Mutating an antibody Fv against a tetratricopeptide repeat protein

The target was a tetratricopeptide repeat protein from Gammaproteobacteria.

Target sequence: MSAPHLVVDKQAAEQGDSSAQNELGVRYADGEDVPQNDRIAAIWLRKAAEQGNPSAHLNLGGVYERGQGVPQDYKLAYVWYSIATANGTIFGKTSQDNVAKKLTPAELAAAQTLAAQYFEKYQPKQ

Starting Fv, numbered sequentially along each chain: VH: EVKLLESGGGLVKPGGSLKLSCTASGITVSDYLMSWVRQIPEKRLEWVASIYSDGSTHYPDSVAGRFTISRDNVRNILYLQMSSLRSEDTALYYCARIEPLTYWGQGTLVTVSS VL: DIVMTQAAFSNPVTLGTSASISCRSTKSLSGFQENRGLYWYLQKPGQSPQLLIYQGSKRASGVPNRFSSSGSGTDFTLRISRVEAEDVGVYYCAQGTLWPITFGGGTKLEIK

In silico complex, binder last:
């Protein structure tokens, strides 16, 4: 059976609800009630992340770490994970530390600078 | 196998202090997010402190400023220093590793009573 | 804070039949794989809690496959097929997505 909440989530996501956007992105990444599609997942997760959704910051970090629907990029994974950590996600810190080990000191410093910029830019709208 | 054994509970008056210990075997406490969780018998579980492997800590507002989580990495012991204790802090206190898999100790009872 | 809500009691069940325990969160817990912050614990009488389900749907080591978790967003269900006498206890859902970690109030499973 198609899930009734998927229909509601898609409508809300298209109307700009960041929680619905994050939910829809996760469903496409997993193929739950929709055919799995990493590219569509990344698009919805980015929309939610750009609205300051902390779960989407965490999820988008995972997308970049694994290269799912986007080219793999440990620097951007670090950036989104560090924003997720700063905004209160519990799992973001472990993931942030893990990807940091894959960066050179210069790459890490650049990622930290970019994370500070993105943190200010992508906070939840009031 | 992972074993977590709490100690240091007891009776204390309001305003008092108490330090709980958790002796761990089967895991290294500094490698994981370690936590303290309390439970009033037959009531809700409430998280009260966590420490990440890098030493950073988190507390809920209900205990912030009064409780301090720490560890002794050589002895593999997790601590909870409690101060300015209140009657609502009366609970069974569990030591726990939360992620990736959760392990719980047996708990140590703290009673705050005038 | 994310509030986790459970009914205090399940409907009593006959041994060998199925039971369902519901949990609702005030905020979506959707996460990609390891980022799913939903947990289920069982506390048997006189014991500390034990992990049943982590990361939304993964069974902890040694947990029989008759335990399963389903749901997404804000509504979650722990299903126990072929309930056995040792399943008696209080079942807690919890979230580990956002600080602070929060638990449901627990649901007591009763056998008819």
């Amino acid at each position: 059976m198609s899930a009734p909440h998927l229909v509601v989530d898609k409508q809300a996501a298209e109307q700009g609800d960041s929680s619905a956007q994050n939910e829809l992105g996760v469903r496409y990444a997993d193929g739950e009630d929709v055919p799995q599609n990493d590219r569509i997942a990344a698009i919805w997760l980015r929309k939610a992340a750009e609205q300051g959704n902390p779960s989407a910051h965490l999820n988008l970090g995972g997308v970049y770490e694994r290269g799912q629907g986007v080219p793999q990029d440990y620097k951007l994974a670090y950036v989104w994970y560090s924003i997720a950590t700063a905004n209160g996600t519990i799992f973001g810190k472990t993931s942030q530390d893990n990807v940091a080990k894959k960066l050179t000191p210069a790459e890490l410093a650049a990622a930290q600078t970019l994370a500070a910029q993105y943190f200010e830019k992508y906070q939840p709208k009031q | 196998e992972v074993k977590l054994l709490e100690s240091g509970g007891g009776l204390v008056k309001p305003g008092g202090s108490l330090k709980l210990s958790c002796t761990a075997s089967g895991i290294t406490v500094s490698d994981y997010l370690m936590s303290w969780v309390r439970q009033i018998p037959e009531k809700r579980l409430e998280w009260v402190a966590s420490i990440y492997s890098d030493g950073s800590t988190h507390y809920p507002d209900s205990v912030a400023g009064r409780f301090t989580i720490s560890r002794d990495n050589v002895r593999n012991i997790l601590y909870l220093q409690m101060s300015s204790l209140r009657s609502e802090d009366t609970a069974l206190y569990y030591c726990a590793r939360i992620e990736p898999l959760t392990y719980w100790g047996q708990g140590t009872l703290v009673t705050v009573s005038s | 804070d994310i509030v986790m809500t459970q009914a205090a009691f399940s409907n009593p069940v006959t041994l060998g039949t199925s039971a369902s325990i519901s949990c609702r969160s005030t905020k979506s817990l959707s996460g990609f794989q390891e980022n799913r912050g939903l947990y289920w614990y069982l506390q048997k009488p006189g014991q500390s809690p034990q992990l049943l389900i982590y990361q939304g749907s993964k069974r902890a080591s040694g947990v029989p496959n008759r335990f399963s978790s389903s749901g997404s967003g804000t509504d979650f269900t722990l299903r126990i097929s072929r309930v056995e006498a040792e399943d008696v206890g209080v079942y807690y859902c919890a979230q580990g997505t956002l600080w602070p970690i929060t638990f449901g109030g627990g649901t007591k499973l009763e056998i008819k």

All structures and effects on binding described here came from computational prediction, not from laboratory measurement.

The first design put leucine in place of light-chain Thr97, in CDR-L3. Against the starting Fv, it was predicted to be better. Both residues made the same backbone-to-backbone hydrogen bond with target Ile90, and elsewhere light-chain Ser30 stopped packing against target Glu23. These contacts did not explain the gain. Leu97 was kept, and this design became the reference, the best so far and the base for further mutations.

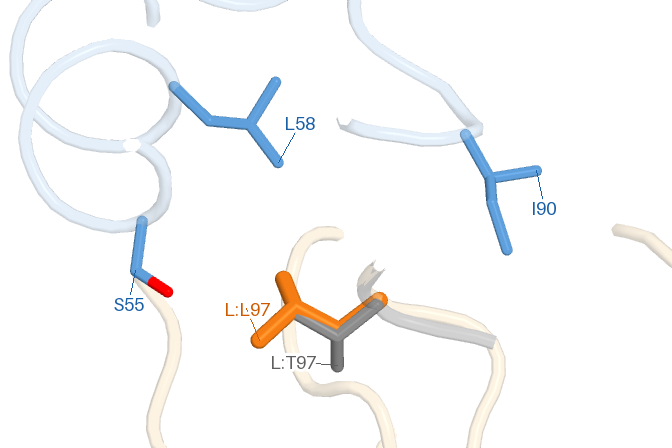
Leucine in place of light-chain Thr97 near target Ser55, Leu58 and Ile90, with the old side chain gray, the new one orange and target residues blue. Each close-up shows one of several predicted models, with close polar atoms joined by dashes; a bond that most other predictions lack is treated as absent in the text.

The next design combined asparagine in place of heavy-chain Tyr52 with threonine in place of light-chain Gly31. The pair was predicted to compromise affinity. Tyr52, in CDR-H2, had hydrogen-bonded to the backbone of target Ile90 and lain against target Lys93, whereas the shorter asparagine only grazed Lys93. Thr31 gained packing on target Asn59, but light-chain Phe32 came away from target Arg66 and Gln68, and light-chain Asn35 lost its hydrogen bond to the backbone of target Leu58. Either the lost reach of tyrosine or a disturbed CDR-L1 could have been responsible. Neither mutation was kept.

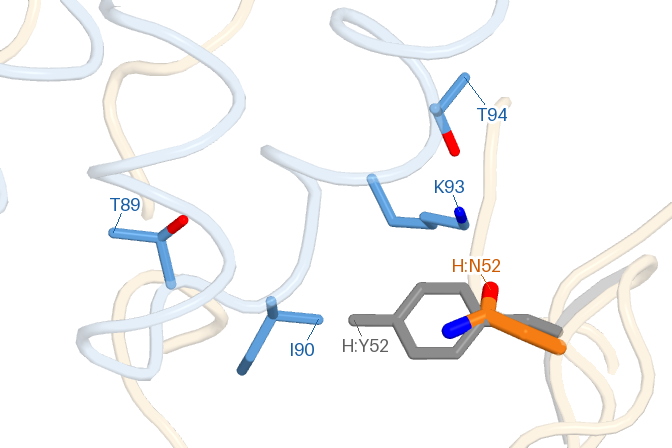
Asparagine in place of heavy-chain Tyr52, with target Thr89, Ile90, Lys93 and Thr94.

According to the prediction, isoleucine in place of heavy-chain Leu33 made the binder no better or worse at holding the target. This CDR-H1 leucine had only brushed target Ile90 and Phe91, and isoleucine packed against Phe91. Light-chain Leu98 also gained contact with target Gly88, while light-chain Phe32 and Gln33 lost packing on target Gly62 and Arg66, respectively. The gains and losses may have offset each other, and the reference stood.

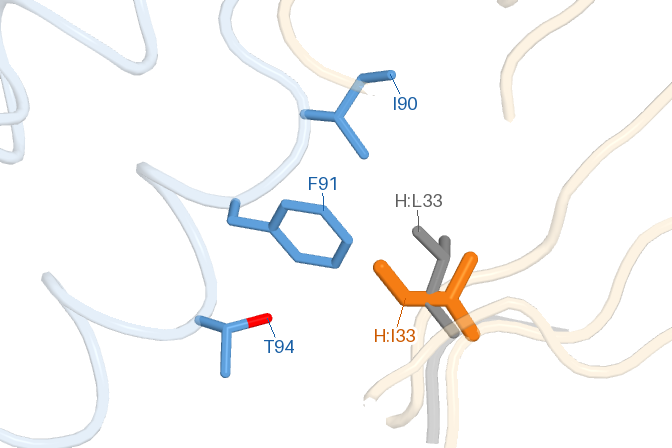
Isoleucine in place of heavy-chain Leu33, with target Ile90, Phe91 and Thr94.

The variant with isoleucine in place of light-chain Trp99 showed reduced binding in the model. The CDR-L3 tryptophan had covered target Gly88 and Ile90. Isoleucine preserved the backbone hydrogen bond with Gly88 and the packing on Ile90, but no longer lay against Gly88. Glycine leaves its backbone exposed, and a broad, flat ring probably covers such a surface better than a smaller branched side chain. Trp99 stayed.

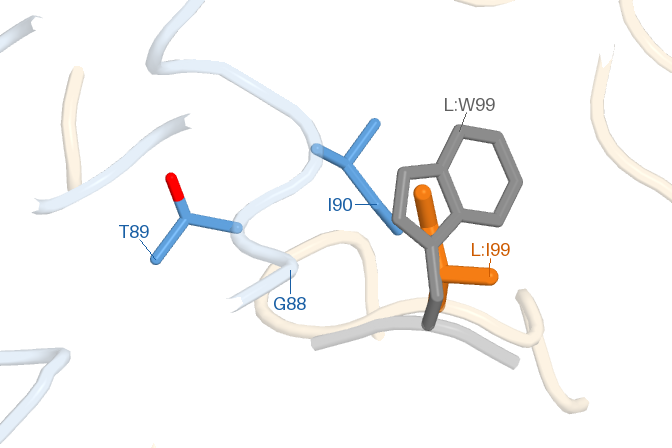
Isoleucine in place of light-chain Trp99, with target Gly88, Thr89 and Ile90.

Phenylalanine in place of heavy-chain Tyr52 was then paired with tyrosine in place of light-chain Leu97. Compared with the reference, the computed result was far worse. Phe52 still rested on target Lys93 but, lacking a hydroxyl, could not hydrogen-bond to the backbone of target Ile90. Tyr97 kept its backbone bond with Ile90, and light-chain Phe32 lost contact with target Arg66. Both replacements of Tyr52 had now removed the same hydrogen bond, which suggested that it mattered, although the bulkier residue at 97 may have shared the blame. The design was dropped.

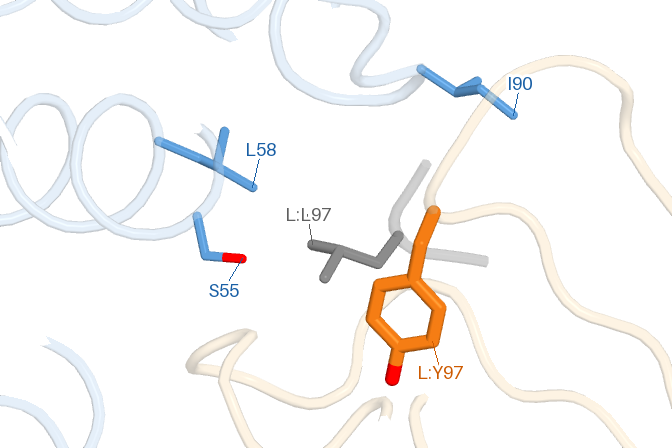
Tyrosine in place of light-chain Leu97, with target Ser55, Leu58 and Ile90.

Glutamate in place of light-chain Phe32, again with tyrosine in place of light-chain Leu97, was predicted to compromise affinity severely. Phe32, in CDR-L1, had spread across target Ala29, Asn59, Gly62, Val63, Arg66 and Gln68. Glutamate kept the backbone hydrogen bond to Asn59 but traded the packing for a salt bridge with Arg66, while light-chain Gln33 and Glu34 lost their own interactions with that arginine. The salt bridge had thus only moved between neighbors. New hydrogen bonds from Tyr97 and light-chain Ser30 to target Ser55 did not compensate. A charge on a partly nonpolar patch was a plausible cause, but Tyr97 had now appeared in two much poorer designs and was also suspect. Both mutations were discarded.

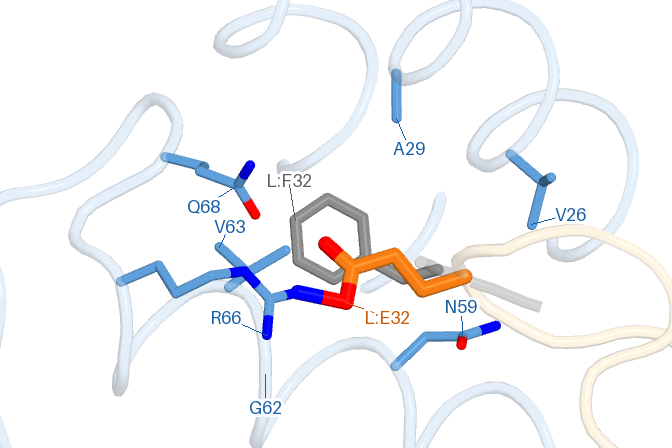
Glutamate in place of light-chain Phe32, with target Val26, Ala29, Asn59, Gly62, Val63, Arg66 and Gln68.

With histidine in place of light-chain Phe32, the model had the binder holding the target about as well as before. Histidine retained the packing on target Ala29 and the backbone bond to target Asn59, and added a hydrogen bond to target Asp30. The rest of the phenylalanine's packing disappeared, as did that of light-chain Gln33 on target Arg66. The broad footprint of Phe32 therefore seemed dispensable, at least when a polar contact replaced it. The reference was unchanged.

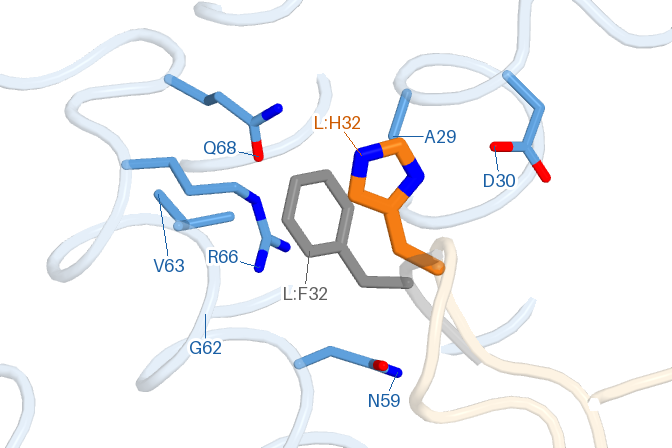
Histidine in place of light-chain Phe32, with target Ala29, Asp30, Asn59, Gly62, Val63, Arg66 and Gln68.

The variant carrying arginine in place of light-chain Glu34 showed weaker predicted binding. Reversing the charge exchanged a salt bridge with target Arg66 for one with target Asp30. Light-chain Gln33 also lost its hydrogen bond to Arg66, and light-chain Asn35 lost both its hydrogen bond and its packing with target Leu58. Asp30 had already been paired with light-chain Arg36 in the starting Fv, so another arginine probably added little while unsettling the loop. Glu34 was retained.

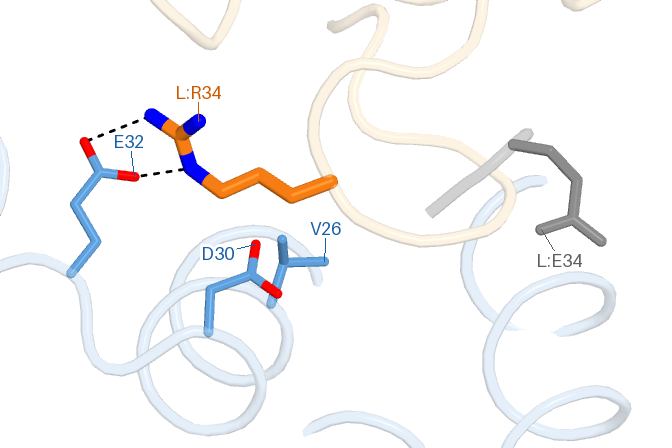
Arginine in place of light-chain Glu34, with target Val26, Asp30 and Glu32 and the old binder laid onto the new pose.

The next design had glycine in place of heavy-chain Glu99 and leucine in place of light-chain Phe32. It came out better than the reference in the prediction. Glu99, in CDR-H3, had packed on target Phe91, which glycine scarcely reached. Leu32 kept the backbone bond to target Asn59 and made a more compact contact, on Val26 and Asn59. Light-chain Leu98 gained packing on target Gly88, and light-chain Gln33 lost its hydrogen bond to target Arg66. Removing a carboxylate from beside an aromatic ring may have helped, as may the fit of leucine, but the two effects could not be separated. Both mutations entered the reference.

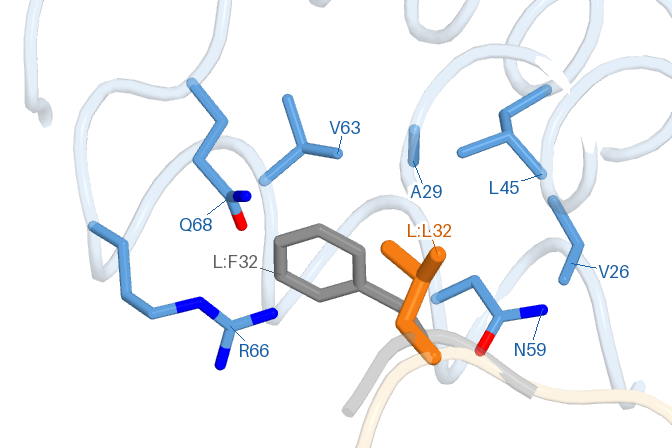
Leucine in place of light-chain Phe32, with target Val26, Ala29, Leu45, Asn59, Val63, Arg66 and Gln68.

Glycine in place of light-chain Ser30, together with serine in place of light-chain Trp99, lowered the expected affinity. Gly30 could not make the serine's hydrogen bond to target Glu23 and only skimmed the nearby helices. Ser99 held the backbone bond with target Gly88 but packed on neither Gly88 nor Ile90, and light-chain Leu98 also drew away from Gly88. This agreed with the earlier cost of shrinking Trp99, though the loss at Ser30 may have contributed. Neither was carried forward.

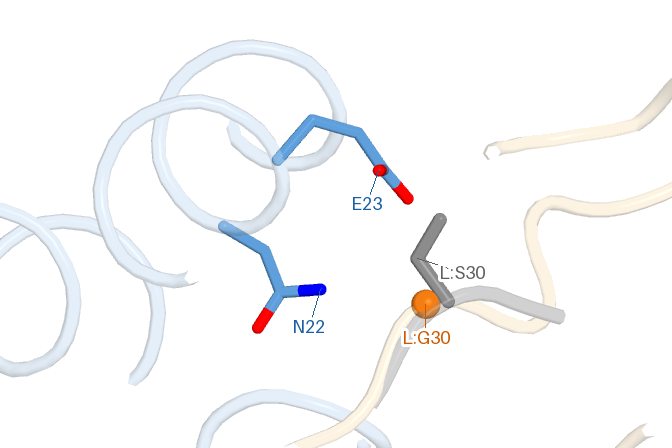
Glycine in place of light-chain Ser30, with target Asn22 and Glu23.

According to the prediction, proline in place of light-chain Gln33 and leucine in place of light-chain Gly96 together made the binder better at holding the target. Gln33 was by then only marginally in touch with target Arg66 and Gln68, and proline made no lasting contact. In CDR-L3, Gly96 had sat near target Ile90 and Phe91 with no side chain to offer, and leucine now packed against Phe91. Light-chain Leu32 lost its packing on target Val26. Filling the space beside the aromatic ring was the more visible explanation, although proline might also have stiffened CDR-L1. This design became the reference.

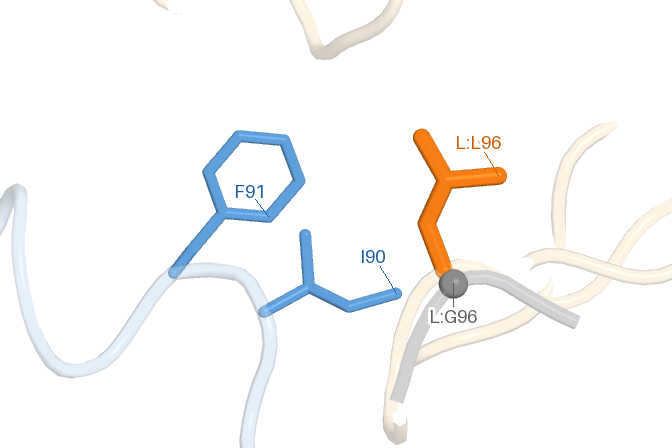
Leucine in place of light-chain Gly96, with target Ile90 and Phe91.

The variant with isoleucine in place of light-chain Leu96 and aspartate in place of light-chain Leu98 showed greatly reduced binding in the model. Ile96 packed on target Ile90 as well as Phe91. Asp98 gave up the leucine's packing on target Thr89 and hardly engaged the loop. Heavy-chain Asp54 also lost packing on target Lys93, and light-chain Asn35 lost its bond to the backbone of target Leu58. An unpaired charge in place of a hydrophobic contact seemed the likelier cause, but branching close to the backbone at 96 could not be excluded. Both leucines stayed.

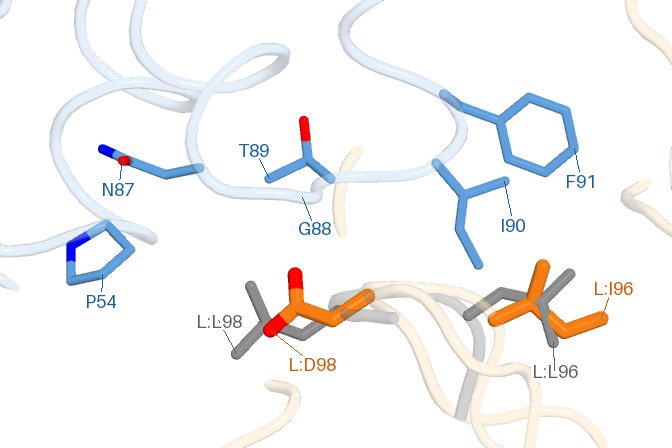
Aspartate in place of light-chain Leu98 and isoleucine in place of light-chain Leu96, with target Pro54, Asn87, Gly88, Thr89, Ile90 and Phe91.

Another design placed alanine in place of light-chain Gly31 and glycine in place of light-chain Leu96. Relative to the reference, it was predicted to be worse. Like the glycine before it, Ala31 only grazed target Val26 and Asn59. The reversion at 96 removed the packing on target Phe91. Light-chain Ser30 gained a backbone hydrogen bond to target Asn22, while heavy-chain Asp54 lost packing on target Lys93. Since Pro33 was still present, the result supported a role for Leu96, without ruling out a cost from Ala31. The design was set aside.

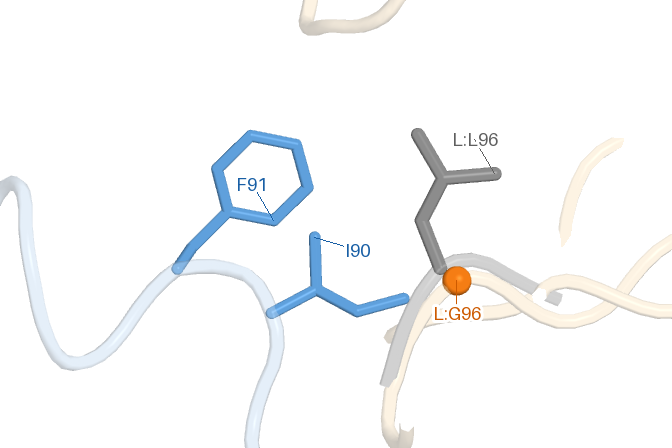
Glycine in place of light-chain Leu96, with target Ile90 and Phe91.

Phenylalanine in place of light-chain Asn35 was predicted to leave affinity about unchanged. The asparagine had packed on target Leu58 and hydrogen-bonded to its backbone and to target Asn59. Phenylalanine lost those bonds but packed more widely, against target Leu58, Tyr81 and Ser95. Polar bonding and aromatic packing appeared to be of similar value here, and Asn35 remained.

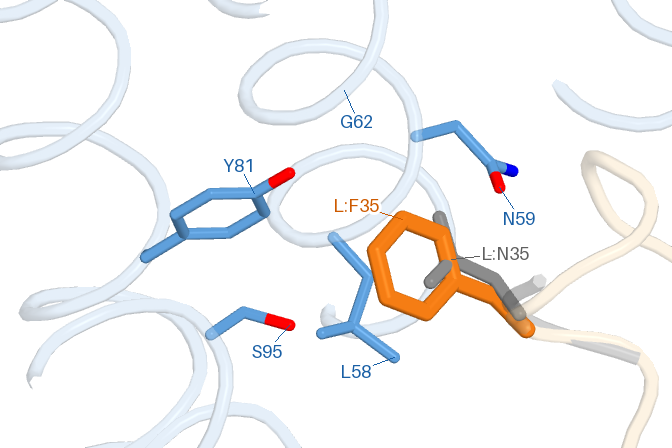
Phenylalanine in place of light-chain Asn35, with target Leu58, Asn59, Gly62, Tyr81 and Ser95.

In the model, threonine in place of light-chain Ser28 made the binder neither better nor worse at holding the target. The serine had made only glancing contact with target Glu23, and threonine made no consistent contact, although light-chain Leu98 gained packing on target Pro54. The position probably lay too far toward the rim for so conservative a mutation to matter. It was not kept.

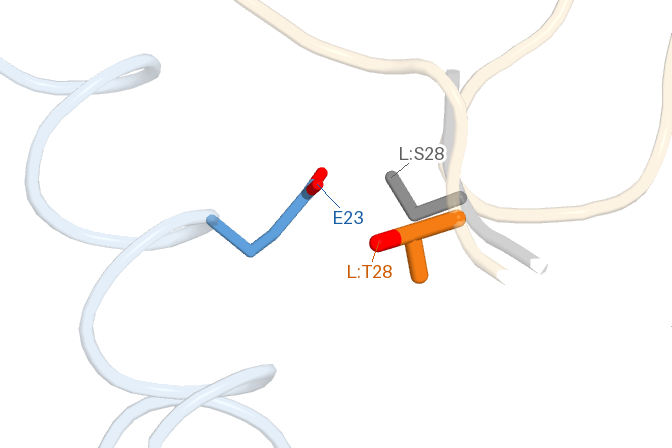
Threonine in place of light-chain Ser28, with target Glu23.

The best design overall was therefore the one that introduced light-chain Pro33 and Leu96, and it also carried light-chain Leu32 and Leu97 and heavy-chain Gly99. It was predicted to be far better than the starting Fv, and its interface was modelled with confidence.

Final sequence: VH: EVKLLESGGGLVKPGGSLKLSCTASGITVSDYLMSWVRQIPEKRLEWVASIYSDGSTHYPDSVAGRFTISRDNVRNILYLQMSSLRSEDTALYYCARIGPLTYWGQGTLVTVSS VL: DIVMTQAAFSNPVTLGTSASISCRSTKSLSGLPENRGLYWYLQKPGQSPQLLIYQGSKRASGVPNRFSSSGSGTDFTLRISRVEAEDVGVYYCAQLLLWPITFGGGTKLEIK

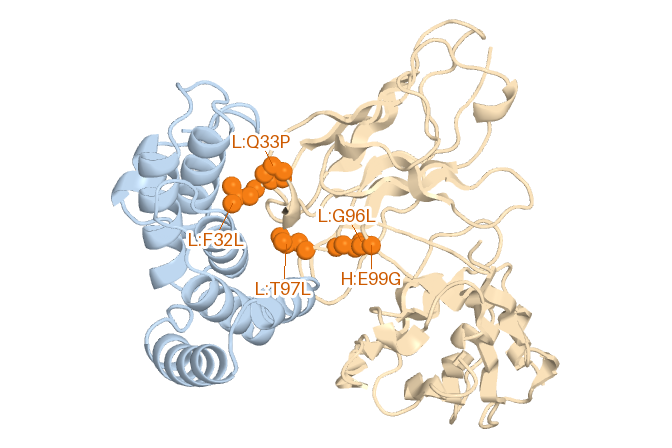
The whole final complex, with the target pale blue, the binder pale orange and side chains that differ from the start as orange spheres.

Taken together, the predictions favored hydrophobic cover of the target loop from Gly88 to Phe91, anchored by backbone hydrogen bonds from light-chain residues 97 and 99. The preferred light-chain side chains were leucine at 96 against Phe91, leucine at 97, leucine at 98 against Thr89, and a large ring, Trp99, over Gly88 and Ile90. Light-chain Ile101 and heavy-chain Leu33 and Pro100 completed this cover. Heavy-chain Tyr52 supplied both a ring for target Lys93 and a hydroxyl for the backbone of Ile90, with heavy-chain Asp54 pairing with the lysine.

Along the target's helices, the predictions favored matched polar partners: light-chain Glu34 for Arg66, Arg36 for Asp30 and Ser30 for Glu23. Light-chain position 32 kept its backbone bond to target Asn59 throughout and accommodated leucine, phenylalanine or histidine, while position 35 accepted asparagine or phenylalanine against target Leu58.

The clearest things to avoid, by these predictions, were shrinking light-chain Trp99 and reversing the charge of light-chain Glu34, each unfavorable on its own. On the weaker evidence of paired mutations, the predictions also disfavored losing the heavy-chain Tyr52 hydroxyl and, in the light chain, acidic residues at 32 or 98, tyrosine at 97, glycine at 30 or 96, and anything larger than glycine at 31.